Editing a minibinder against a Geomicrobium DUF2922 protein

Our target was a DUF2922 domain-containing protein from an unclassified Geomicrobium, or possibly one domain of it.

Target sequence: MTENLELRFRNSENRMSTLSIPEPAHTLTAEQLEMTMNTIIEENVFTSSGGDLATIVDARIVTRTVEPLFEATNEQ

Starting minibinder: SNLDYLIKAIRAIKMAKDVYKRGKKKGKSKEEMKKEMKKQFEKDYPDLAKNPKYKSYIYSIIDEIVDSDPKFGYLHIPDDDDQ

Predicted structure:
Amino acid sequence: MTENLELRFRNSENRMSTLSIPEPAHTLTAEQLEMTMNTIIEENVFTSSGGDLATIVDARIVTRTVEPLFEATNEQ
Amino acid sequence: SNLDYLIKAIRAIKMAKDVYKRGKKKGKSKEEMKKEMKKQFEKDYPDLAKNPKYKSYIYSIIDEIVDSDPKFGYLHIPDDDDQ
Repeated sequence: MTENLELRFRNSENRMSTLSIPEPAHTLTAEQLEMTMNTIIEENVFTSSGGDLATIVDARIVTRTVEPLFEATNEQ
Repeated sequence: SNLDYLIKAIRAIKMAKDVYKRGKKKGKSKEEMKKEMKKQFEKDYPDLAKNPKYKSYIYSIIDEIVDSDPKFGYLHIPDDDDQ
């Protein structure tokens, strides 16, 4: 089970661009996230095929879970 | 806490790009520019430099900036499809 924080932006061509951060702290507030995402836009060190990051879309935590259904156990 | 380090890393990358632009104007070699950028990073961001994970990350970005000589001076992220 893994968690990633996805910071989602729109670029200058109004397409989505996502920064993914592993294992986020659970104490993050919407205010902290919004401030951080505005700083990311202002510092302008990232780009995409659609240009610079322009606006904030959202921030979300995405959890991945693996349920094993079968495993091969052959021995040679 | 990962968010605080992300912001510092972004600012360190911007500082490294500024040092690179100055060294390129002076015609410095790639090795000389990498050395100066890493030295300035350790001077300006000692908290990041003390953390081996972030130090390794910033060093790899400095190497990429110098080796690739990116025309835009930006790190690239892929676009997502609209949701």

Every structure here, and every verdict on whether binding rose, fell or held, was computed rather than measured.

We began with D79H, in a loop near the binder's C-terminus. The starting design had no reliable placement on the target, so D79 had no known partners. Benchmarked against that design, the variant ranked about equally for predicted binding. Its placement was uncertain too, and we kept the original.

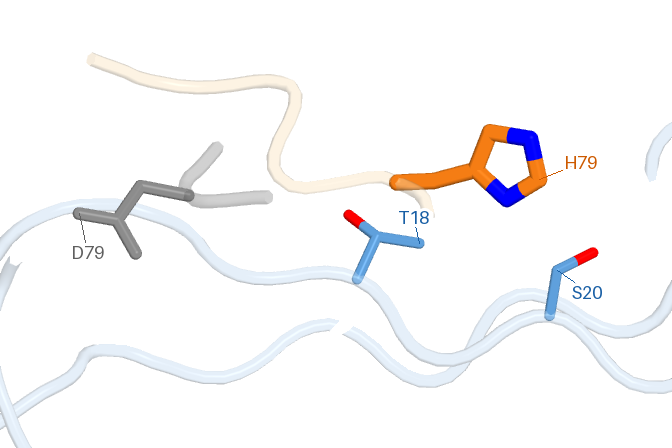
D79H near target T18 and S20, with the old binder overlaid on the new pose, the old side chain gray, the new one orange and target residues blue. Only one of the repeated predictions is pictured each time, with dashes for its possible hydrogen bonds; only those that persist from model to model count as bonds in the text.

The second step paired I10V+L75Q, trimming a side chain in the binder's first helix and making a loop leucine polar. Neither old residue had contacts we could trust. Predicted binding was essentially unaffected, the position of the binder remained unresolved, and both edits were dropped.

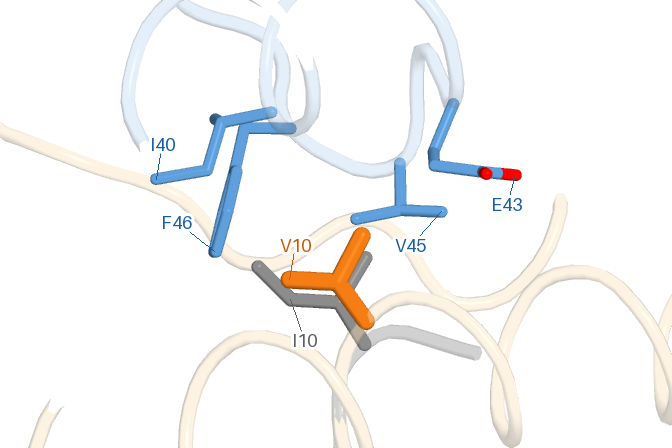
I10V with target I40, E43, V45 and F46.

Next came H76R, which put a long, positive side chain in place of a loop histidine with no established partner. Our model estimated that it left binding about the same. No dependable interface appeared, and histidine stayed.

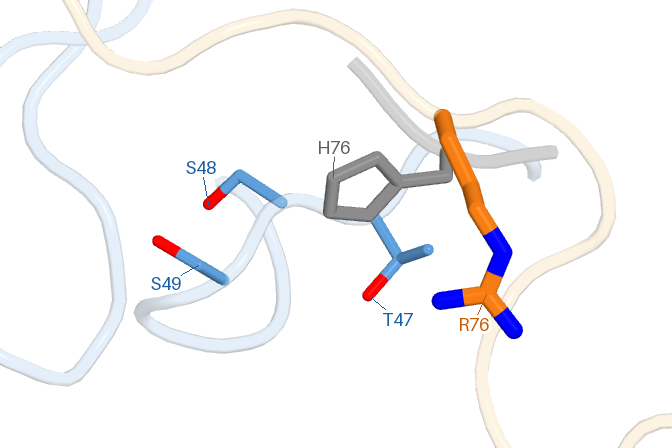
H76R with target T47, S48 and S49.

H76K offered that same unplaced histidine a different positive replacement. It hardly moved predicted binding either. Extra charge here was apparently not enough to settle the binder, so we continued from the original.

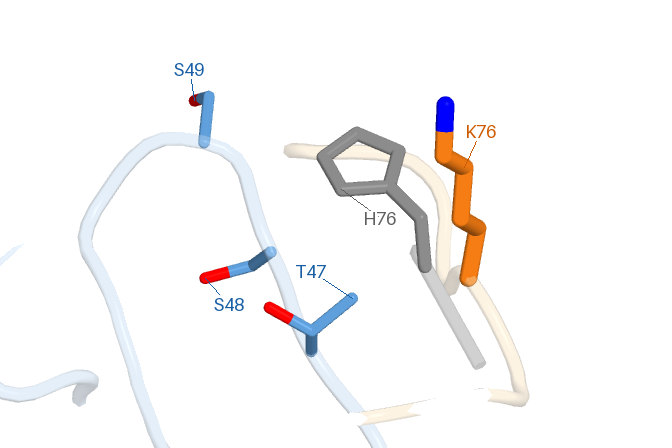
H76K with target T47, S48 and S49.

Then Q83D made the binder's last residue acidic, where the glutamine had no assignable contacts. The variant ranked level with the starting design for predicted binding. It gave no credible pose and was set aside.

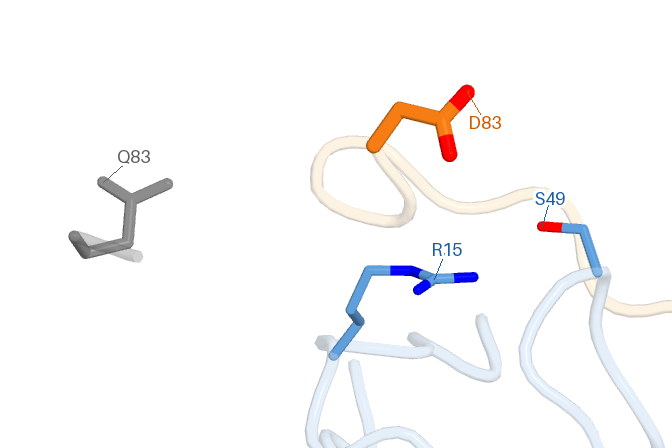
Q83D near target R15 and S49, with the old binder overlaid on the new pose.

D81L put a hydrophobic residue into the binder's acidic tail, replacing an aspartate whose surroundings were unknown. Modelled binding was much as before. We could not say where the leucine sat either, and left it behind.

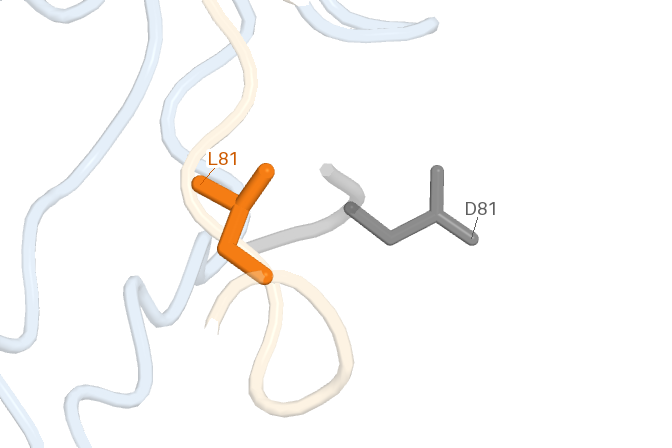
D81L, with the old binder overlaid on the new pose and no target residue near enough to draw.

The following step, K14R+Q83D, combined an arginine in the first helix with the acidic terminus. Neither original residue could be placed against the target. The pair was estimated to make no real difference to binding, still yielded no trustworthy complex, and was not kept.

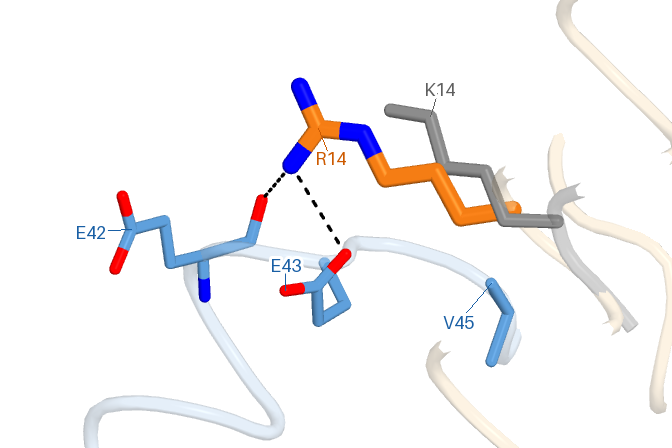
K14R with target E42, E43 and V45.

Y74N+L75Q replaced neighboring aromatic and aliphatic loop residues, both without known partners, with polar amides. This did not appreciably move predicted binding, and we discarded it. With the pose still uncertain, the tie said little about what these positions would need in a formed interface.

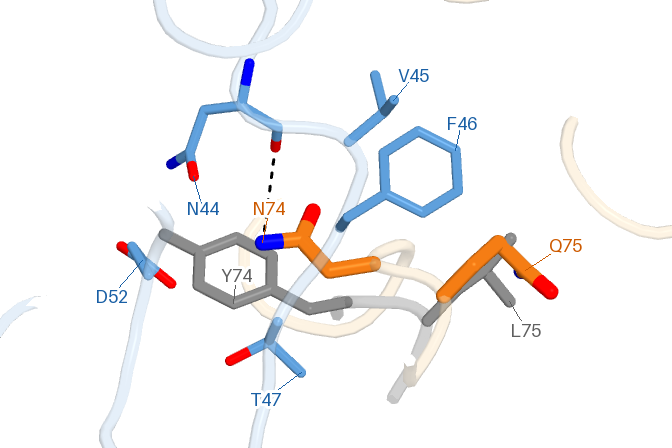
Y74N+L75Q with target N44, V45, F46, T47 and D52.

We returned to the unplaced aspartate of the first step with D79N. Against the starting design, this variant ranked higher for predicted binding and became the best design so far. Now there was an interface to read. Binder N79 hydrogen-bonded to target N11, S17, S48 and S49, and rested against target R15. Asparagine is about the size of aspartate, but its neutral amide can donate hydrogen bonds as well as accept them, which probably suited this polar cluster. Removing the charge seemed insufficient by itself, since the bulkier histidine had not helped.

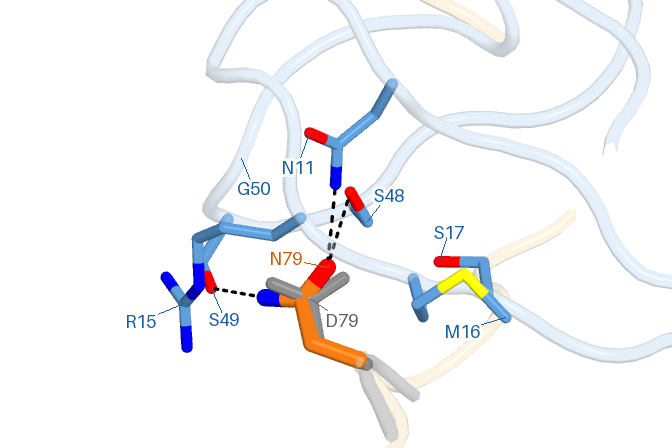
D79N with target N11, R15, M16, S17, S48, S49 and G50.

On that background came Y74I. The binder's tyrosine had been hydrogen-bonded to target V45, backbone to backbone. Predicted binding improved, and the edit was carried forward. Isoleucine kept that bond, while nearby binder residues gained contacts: F72 packed against target D52, the G73 backbone hydrogen-bonded to D52, and L75 packed against target V45. A beta-branched residue favors an extended backbone, so it may have helped this loop lie along the target.

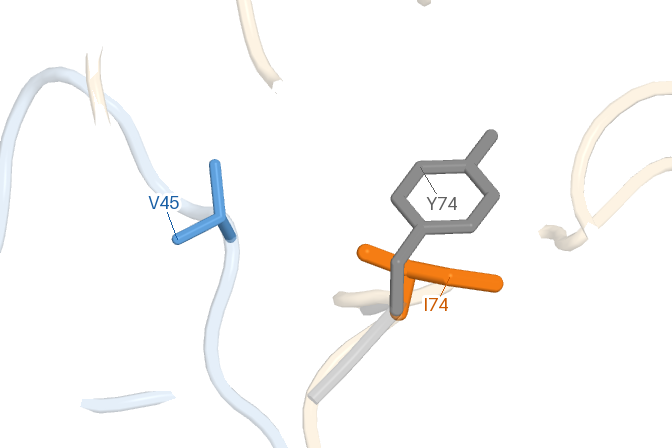
Y74I with target V45.

K17L changed a lysine in the binder's first helix that only grazed target N44. Our model estimated that it greatly diminished binding, so the lysine stayed. The leucine did pack against target V45, but the pose shifted. Binder K14 gained a salt bridge to target E43 and contact with V45, and binder L6 moved from target L19 to T36. Meanwhile, binder N2 lost its hydrogen bond to the backbone of target P22, and binder L3 lost target T36. The new hydrophobic contact may have pulled the helix out of a better seat.

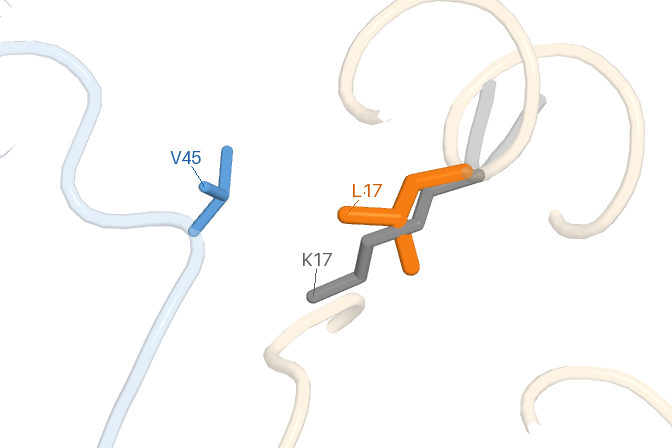
K17L near target V45, with the old binder overlaid on the new pose.

L3V shortened a residue near the start of that helix, where leucine had packed against target T36. The edit impaired predicted binding and was dropped. Valine touched target I21 instead. It has less reach and is less comfortable in a helix, and either property could have accounted for the loss.

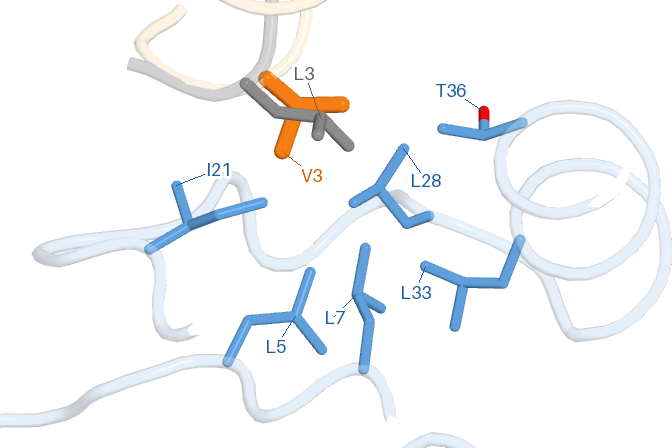
L3V with target L5, L7, I21, L28, L33 and T36.

Then we revisited I10V, this time alone and with the binder's isoleucine packed against target E43, V45 and F46. Benchmarked against the best design so far, the variant ranked lower for predicted binding, and isoleucine was retained. Valine touched the same target residues. Elsewhere, binder I77 gained target L53, but binder L6 lost target L19, and binder F72 and G73 lost target D52. One methyl group fewer probably meant a looser fit, a cost that could have gone unseen earlier when there was no settled interface to disturb.

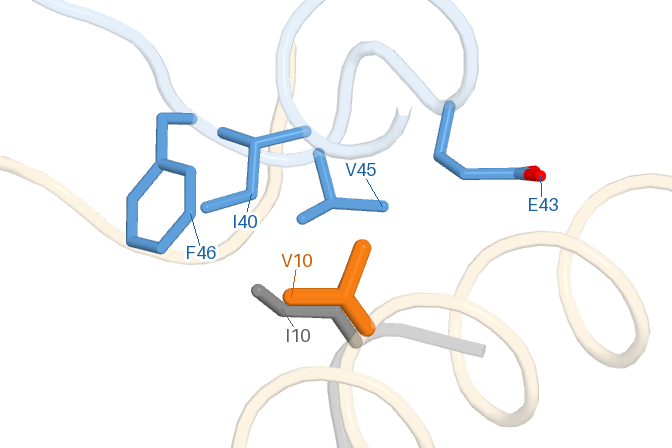
I10V with target I40, E43, V45 and F46.

D80F put an aromatic ring in the binder's tail. The aspartate had made a backbone-to-backbone hydrogen bond with target M16, packed against target M16 and S17, and hydrogen-bonded to both the backbone and side chain of target T18. Predicted binding suffered badly, and we kept the aspartate. Phenylalanine merely brushed target I21, and the binder moved. Binder L3 picked up target Q32 and L33, and binder I7 traded target I40 for T39. Binder N2 lost its bond to target P22, and binder F72 lost target D52. The ring could not reproduce the carboxylate's hydrogen bonds, which likely cost the tail its anchor on the target strand.

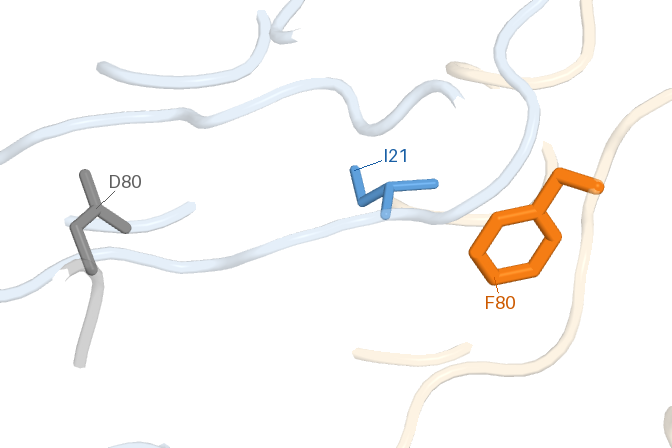
D80F near target I21, with the old binder overlaid on the new pose.

The next step was A9Q+H76K. Binder A9, in the first helix, had no persistent target contact, while binder H76 packed against target S48. Together the edits were estimated to boost binding, and both joined the best design so far. Q9 also stayed clear of lasting contact, and K76 lay against target T47. The flexible lysine may have fitted this loop better, or glutamine may have acted indirectly, but the contacts did not settle it. H76K had been tried alone only before the interface formed, so neither edit could take the credit.

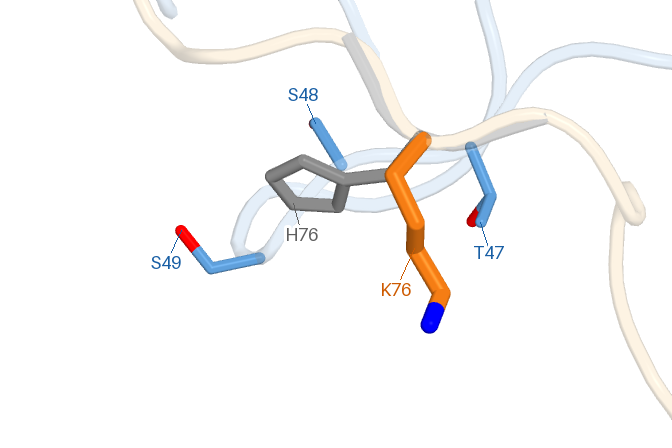
H76K with target T47, S48 and S49.

With K14R+F72V, we changed a helix lysine that packed against target E43 and a loop phenylalanine that packed against target T47. The pair improved predicted binding and was kept. Binder R14 still touched target E43 and added a hydrogen bond to its backbone, and binder R11 now packed against E43 too. Binder V72 maintained contact with T47, although binder G73 lost its bond to target D52. Arginine's broad, hydrogen-donating tip plausibly suited that stretch of the target, but the contributions of the two edits could not be separated.

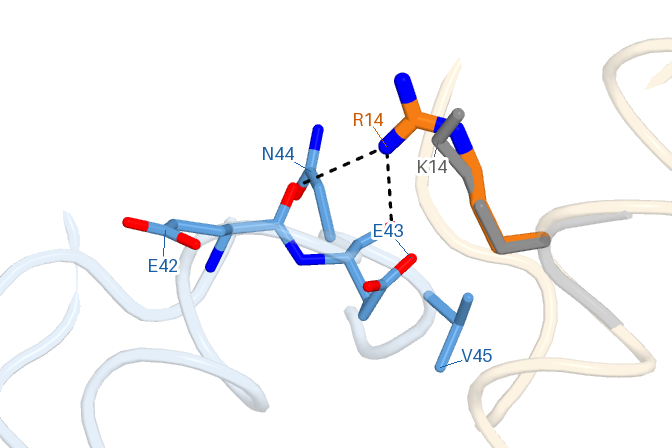
K14R with target E42, E43, N44 and V45.

That gave the best design overall, carrying A9Q+K14R+F72V+Y74I+H76K+D79N. It ranked far above the start for predicted binding, and its interface was modelled with confidence.

Final minibinder: SNLDYLIKQIRAIRMAKDVYKRGKKKGKSKEEMKKEMKKQFEKDYPDLAKNPKYKSYIYSIIDEIVDSDPKVGILKIPNDDDQ

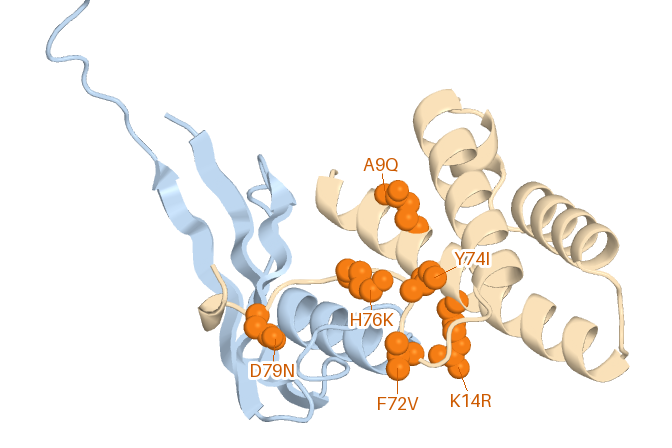
The final complex, with the target pale blue, the binder pale orange and the side chains that differ from the start as orange spheres.

So what did this target want? The predictions favored a helix and an extended loop working together. On the binder's helix, L3, L6, I7, I10 and I13 provided hydrophobic packing across target I21, L28, T36, I40, V45 and F46, with the full size of leucine preferred at 3 and isoleucine at 10. Polar residues flanked that patch, with binder N2 bonded to the backbone of target P22, and binder R11 and R14 meeting target E43.

Along the binder's loop, the predictions favored a beta-branched residue at 74, with backbone hydrogen bonds from positions 74, 75 and 77 to target V45 and T47. Binder L75 and I77 added hydrophobic packing on target F46. Beyond them, the preference was for short polar side chains: an amide at 79 for target N11, S48 and S49, and an aspartate at 80 for target T18. Binder D81 and D82 formed salt bridges with target R15, though their value was never tested in a settled pose. The modelled results argued against shrinking the helix residues at 3 and 10, and most strongly against leucine at 17 or phenylalanine at 80, each of which displaced the binder.